How does an antibody grip a surface that mixes acidic side chains, which are costly to pull away from water, with nonpolar patches and exposed loop backbone? That is the problem posed by this site on a bacterial DnaA N-terminal domain-containing protein.

The target sequence: MSESITLNLPYDLADSEWAKVTAVYESMGDWVPGQAVACWFGPLDSSNFVAASVEPSGLLLEGNVDPLLFRGWVTKLCAKLTLALGREVYDAEV

The starting antibody Fv: VH: EVQLVQSGAEVKKPGSSVKVSCKASGGTFRDSAISWVRQAPGQGLEWMGVIVPYNDATNYAQKFQGRVTITADESTSTAYMELSSLRSEDTAVYYCARALAGVSPGHLIYWGQGTLVTVSS VL: NFMLTQPHSVSESPGKTVTISCTRSSGSIGRYFVQWYQQRPGSAPTTVIYENNKRPSGVPDRFSGSIDSSSNSASLTISGLKTEDEADYYCQSYGVLAVVVVFGGGTKLTVL

Every structure and binding outcome here is a computational prediction, not a measurement. Antibody residues carry HC or LC for heavy or light chain, and unprefixed residues belong to the target. Numbering runs sequentially along each chain.

Trial 1 combines HC A57E, LC Y32W and LC V99I. At the start, HC A57 rests on Q35 and A36, LC Y32 touches E55 and L60 and hydrogen-bonds to E62, and LC V99 meets V37 and L44. Predicted binding is greatly reduced, so the start remains the current lead. The variant cannot be placed reliably on the target, leaving no contacts to explain why.

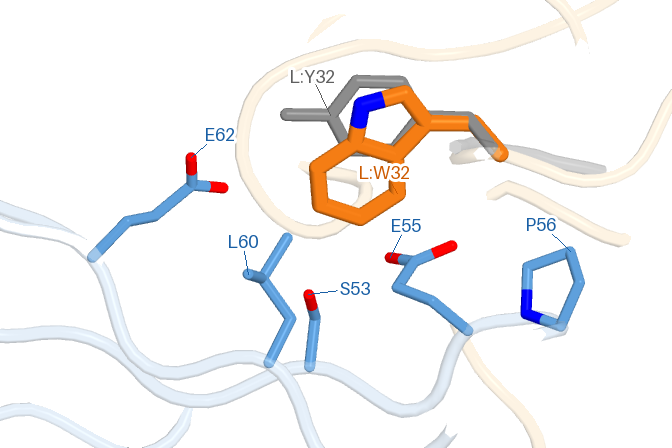
LC Y32W overlaid on the earlier pose near E55, L60 and E62, with the old side chain gray, the new one orange and target residues blue. In every panel, a dashed line is a polar contact in that particular model; the text goes by what most predictions agree on, which may be fewer bonds.

Trial 2 makes LC Y32R alone, replacing that same tyrosine beside E55, L60 and E62. This is a far better predicted binder and becomes the current lead. The arginine forms salt bridges with both E55 and E62. Pairing one positive group with two carboxylates probably outweighs the contacts lost at LC V99.

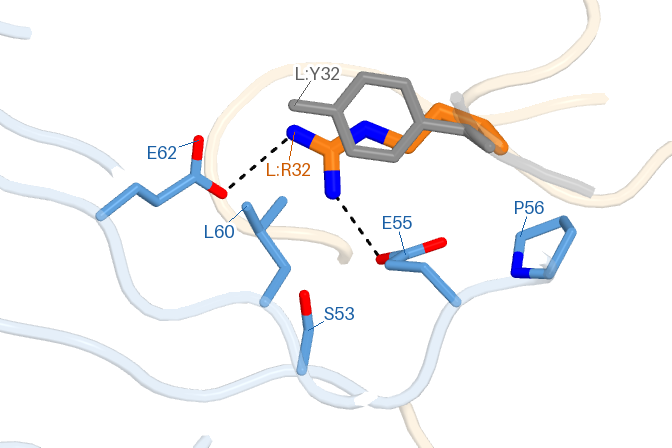
LC Y32R with E55, L60 and E62.

Trial 3 pairs HC N55Y with LC R32H. The asparagine touches G34 and hydrogen-bonds to the Q35 backbone, while the arginine bridges the two glutamates. Predicted affinity is much lower, and neither mutation is kept. HC Y55 lies against W31 and V37, and LC H32 hydrogen-bonds to E55 without either salt bridge. The shorter, mostly neutral histidine is a plausible cause, though the tyrosine may contribute.

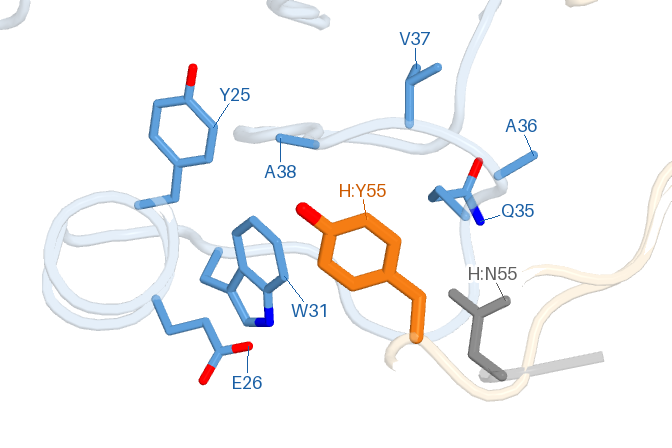
HC N55Y beside W31, Q35 and V37.

Trial 4 combines HC N55Y with LC V96A and LC L97D. HC N55 holds G34 and Q35, LC V96 has no consistent partner, and LC L97 touches M1, L44, D45, F49 and E62. The result is a poorer predicted binder and is set aside. HC Y55 meets W31, V37 and A38, LC A96 grazes E62, and LC D97 sits on L44 near D45. Repulsion between the aspartates could explain part of the loss.

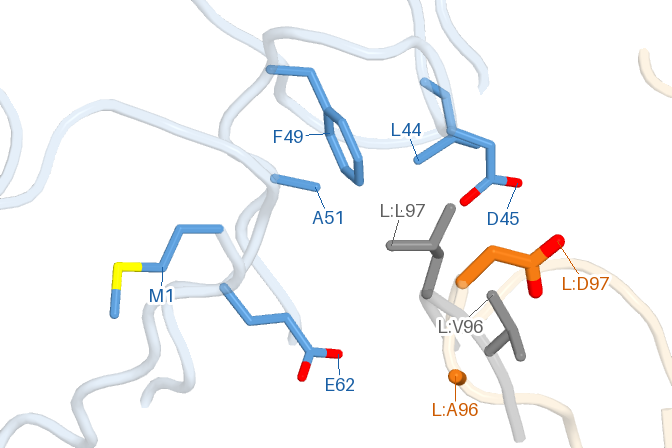
LC L97D and LC V96A with L44, D45, F49 and E62.

Trial 5 brings HC N55R, HC L100Y and HC G102Y. The asparagine binds at G34 and Q35, the leucine makes no lasting contact, and the glycine only brushes W18. Predicted binding is improved, and all three carry forward. HC R55 lies along Q35 through A38, its backbone hydrogen-bonded to that of G34. Both tyrosines contact W18, and HC Y100 hydrogen-bonds to D15. Broader coverage of loop and helix probably helps, but the credit cannot be divided.

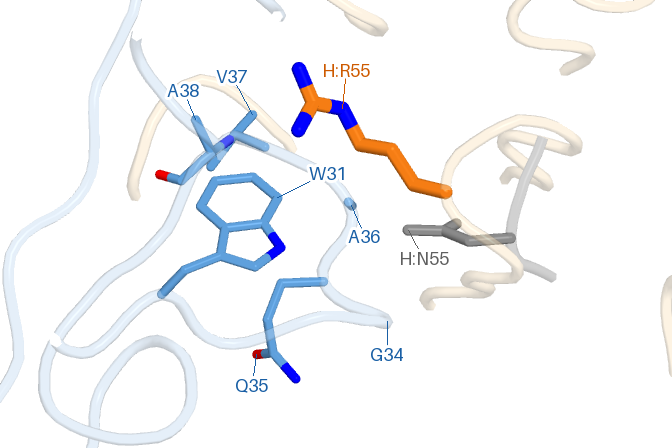
HC N55R along the target loop from G34 to A38.

Trial 6 tests LC L97T, where leucine touches L44, D45, F49 and E62. Predicted binding is essentially unchanged, and the leucine stays. Threonine contacts L44, F49 and A51, suggesting that this patch also accepts a smaller, uncharged side chain.

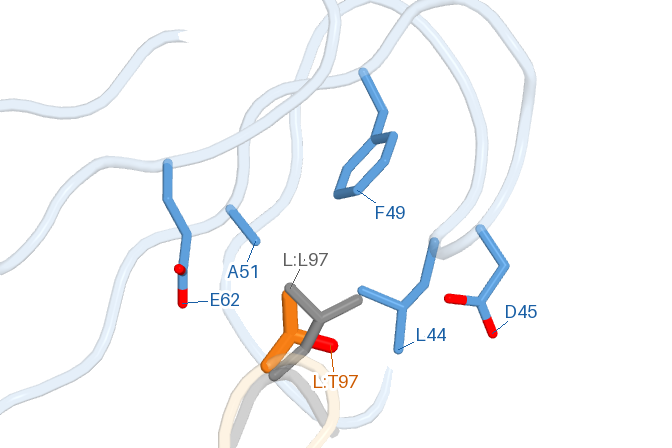
LC L97T near L44, D45, F49 and A51.

Trial 7 makes LC R31K and LC G95E. The arginine leans on L60, and the glycine has no stable target contact. Predicted affinity is higher, making this the current lead. LC K31 forms a salt bridge with E62, while LC E95 finds no regular partner. The extra charge pair is a likely contributor, although new backbone hydrogen bonds to A36 and V54 also appear, and LC E95 could act indirectly.

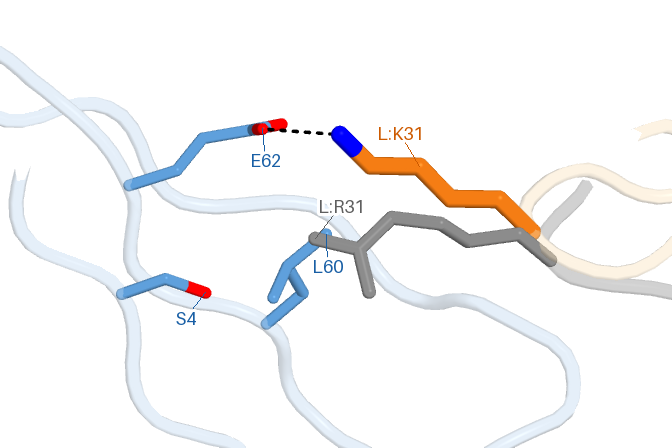
LC R31K with S4, L60 and E62.

Trial 8, HC Y102F, removes the hydroxyl from a ring resting on W18. Predicted affinity holds about level, and tyrosine is retained. Phenylalanine meets W18 too, so the hydroxyl seems dispensable.

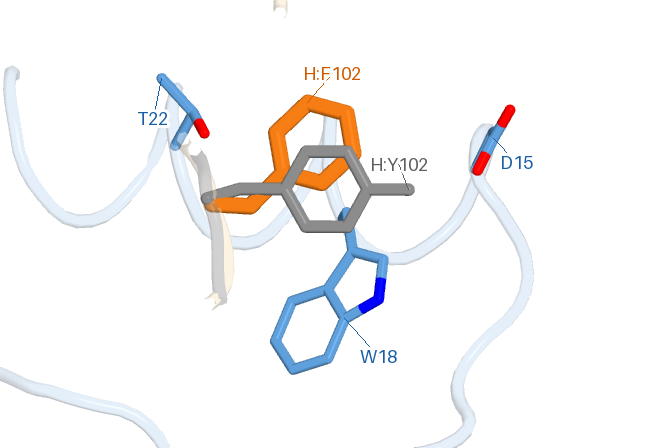
HC Y102F beside D15, W18 and T22.

Trial 9 introduces HC Y54W and HC G106F. The tyrosine just reaches T22, and the glycine has no persistent contact. The pair gives a better predicted binder and joins the current lead. HC W54 presses against T22 and E26, and HC F106 covers V37. Larger rings plausibly bury more surface, though either mutation might supply most of the gain.

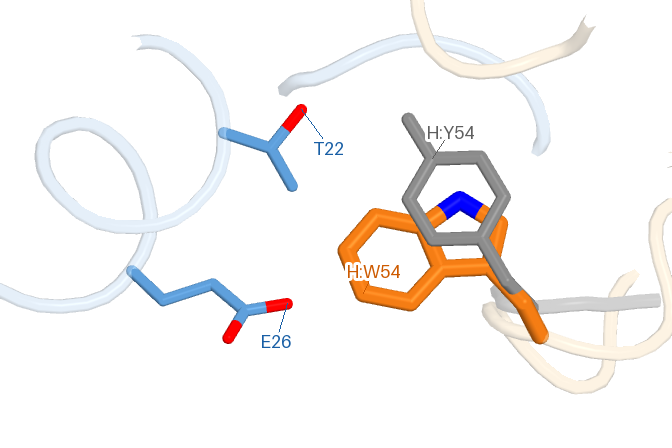
HC Y54W with T22 and E26.

Trial 10 tries HC R55T and HC A57L. HC R55 hydrogen-bonds to the G34 and A36 backbones and touches V37 and A38, while HC A57 sits on Q35 and A36. Predicted binding is reduced, so both mutations are dropped. The new residues both contact G34, with threonine hydrogen-bonding to its backbone. Their lost hold on the rest of the loop may account for the decline.

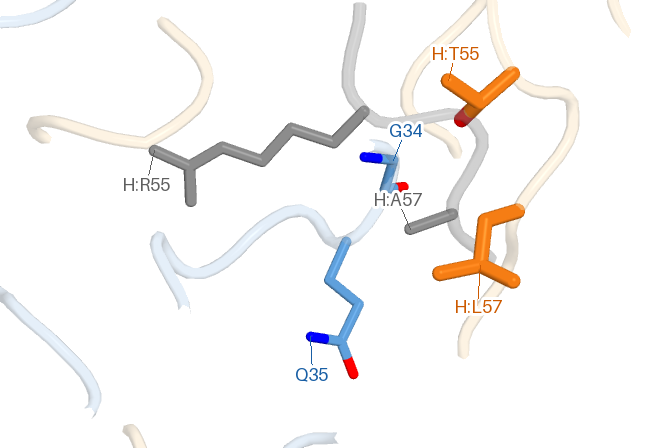
HC R55T and HC A57L near G34 and Q35, with the old binder overlaid on the new pose.

Trial 11 combines HC Y100L and LC N52D. The tyrosine touches D15 and W18 and hydrogen-bonds to the D15 backbone, whereas the asparagine skims P56. There is little change in predicted binding, and the current lead stands. Leucine loses the tyrosine's contacts, and aspartate remains marginal at P56. Those tyrosine contacts may be worth less than they appear.

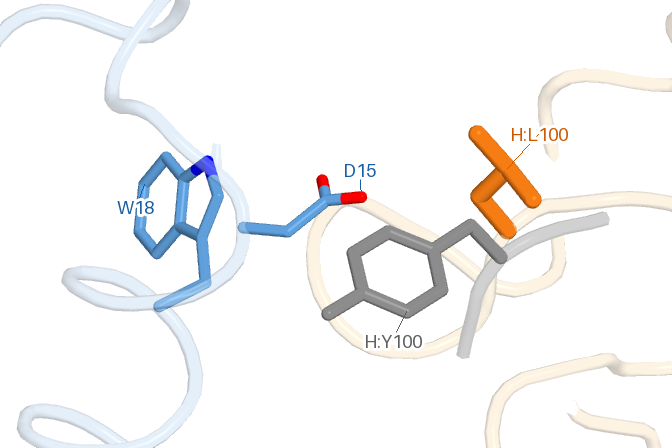
HC Y100L beside D15 and W18.

Trial 12 makes HC Y100R and HC H107R, replacing the tyrosine on D15 and W18 and a histidine that grazes V54. Predicted affinity is about the same, and neither is adopted. HC R100 hydrogen-bonds to the L13 backbone, and HC R107 hardly reaches V54. Neither forms a salt bridge, which suggests that added positive charge needs a well-placed partner.

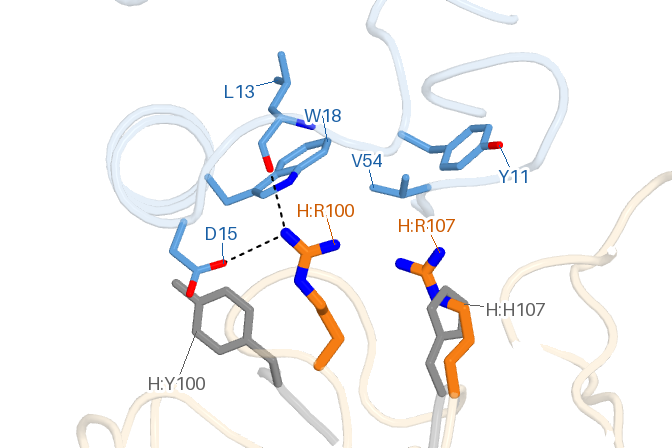
HC Y100R and HC H107R with L13, D15, W18 and V54.

Trial 13 tests HC R55I and LC R32I. The first arginine follows the loop from G34 to A38, and the second pairs with E55 and E62. This is a far poorer predicted binder and is discarded. HC I55 keeps the G34 backbone bond and broad loop contact but loses the A36 hydrogen bond. LC I32 only brushes E55 and P56. The missing salt bridges are the likelier cause, although the two effects are not separated.

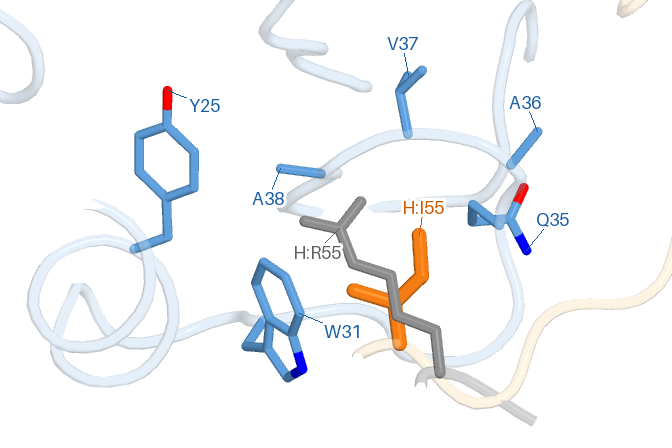
HC R55I with W31 and the target loop from Q35 to A38.

Trial 14 makes LC G30I at a glycine on the fringe of P56. Predicted binding is effectively unchanged, so glycine stays. Isoleucine makes similarly faint contact, and its bulk apparently finds little to cover.

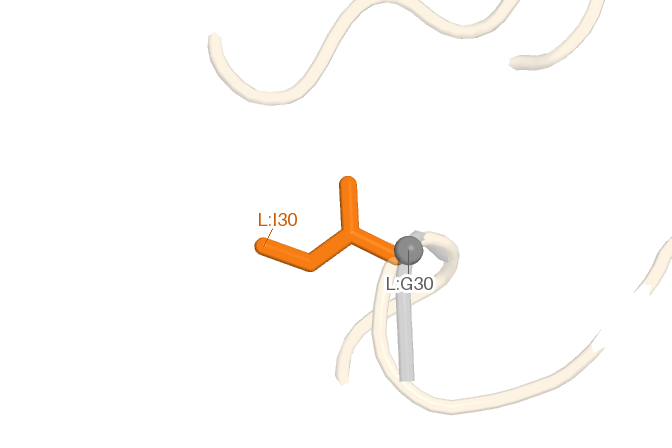
LC G30I, with no target residue close enough to draw.

Trial 15 tests LC N52D alone, at the asparagine skimming P56. Predicted affinity scarcely moves, and the mutation is left out. Aspartate remains just as peripheral. This makes it less likely that LC N52D masked a cost of HC Y100L in trial 11.

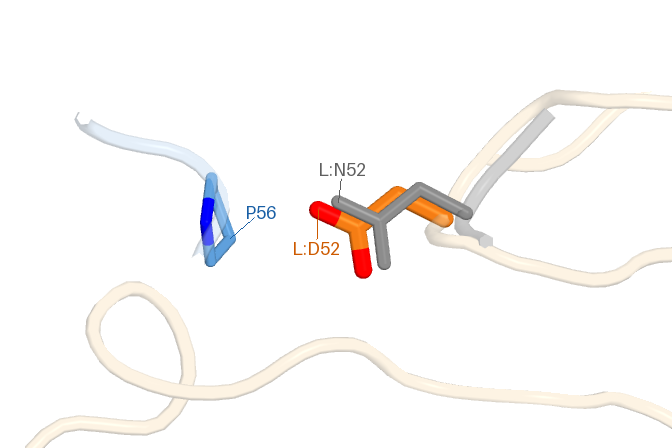
LC N52D near P56.

The best design overall comes from trial 9 and is a far better predicted binder than the start, with a confidently modelled interface. It carries HC Y54W, HC N55R, HC L100Y, HC G102Y, HC G106F, LC R31K, LC Y32R and LC G95E.

Its sequence: VH: EVQLVQSGAEVKKPGSSVKVSCKASGGTFRDSAISWVRQAPGQGLEWMGVIVPWRDATNYAQKFQGRVTITADESTSTAYMELSSLRSEDTAVYYCARAYAYVSPFHLIYWGQGTLVTVSS VL: NFMLTQPHSVSESPGKTVTISCTRSSGSIGKRFVQWYQQRPGSAPTTVIYENNKRPSGVPDRFSGSIDSSSNSASLTISGLKTEDEADYYCQSYEVLAVVVVFGGGTKLTVL

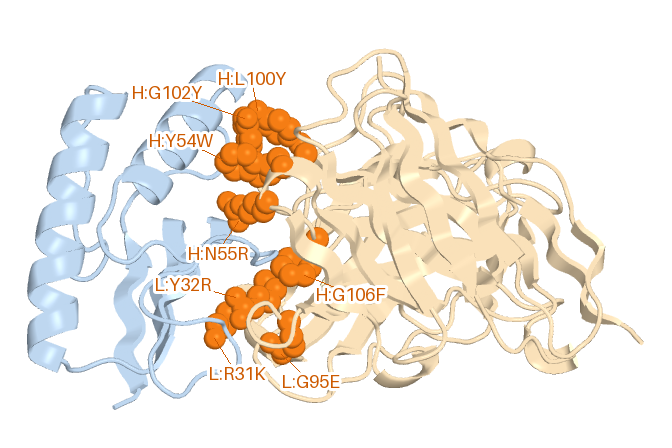
The whole final complex, with the target pale blue, the binder pale orange and side chains that differ from the start as orange spheres.

The predictions most clearly favor positive charge placed at E55 and E62. LC R32 has the strongest support, with LC K31 a probable helper. They also favor HC R55 stretched along the loop from G34 to A38, beside a small HC A57. Aromatic rings appear to suit HC 54 against T22 and E26, HC 102 against W18, and HC 106 against V37, though these heavy-chain preferences rest on combined mutations.

HC 100 tolerates varied side chains, LC 97 accepts leucine or threonine, and the peripheral LC 30 and LC 52 offer little. The changes to avoid, each seen only within combinations of lower predicted affinity, are acids at HC 57 or LC 97, leucine at HC 57, tyrosine, threonine or isoleucine at HC 55, and above all an uncharged replacement for the arginine at LC 32.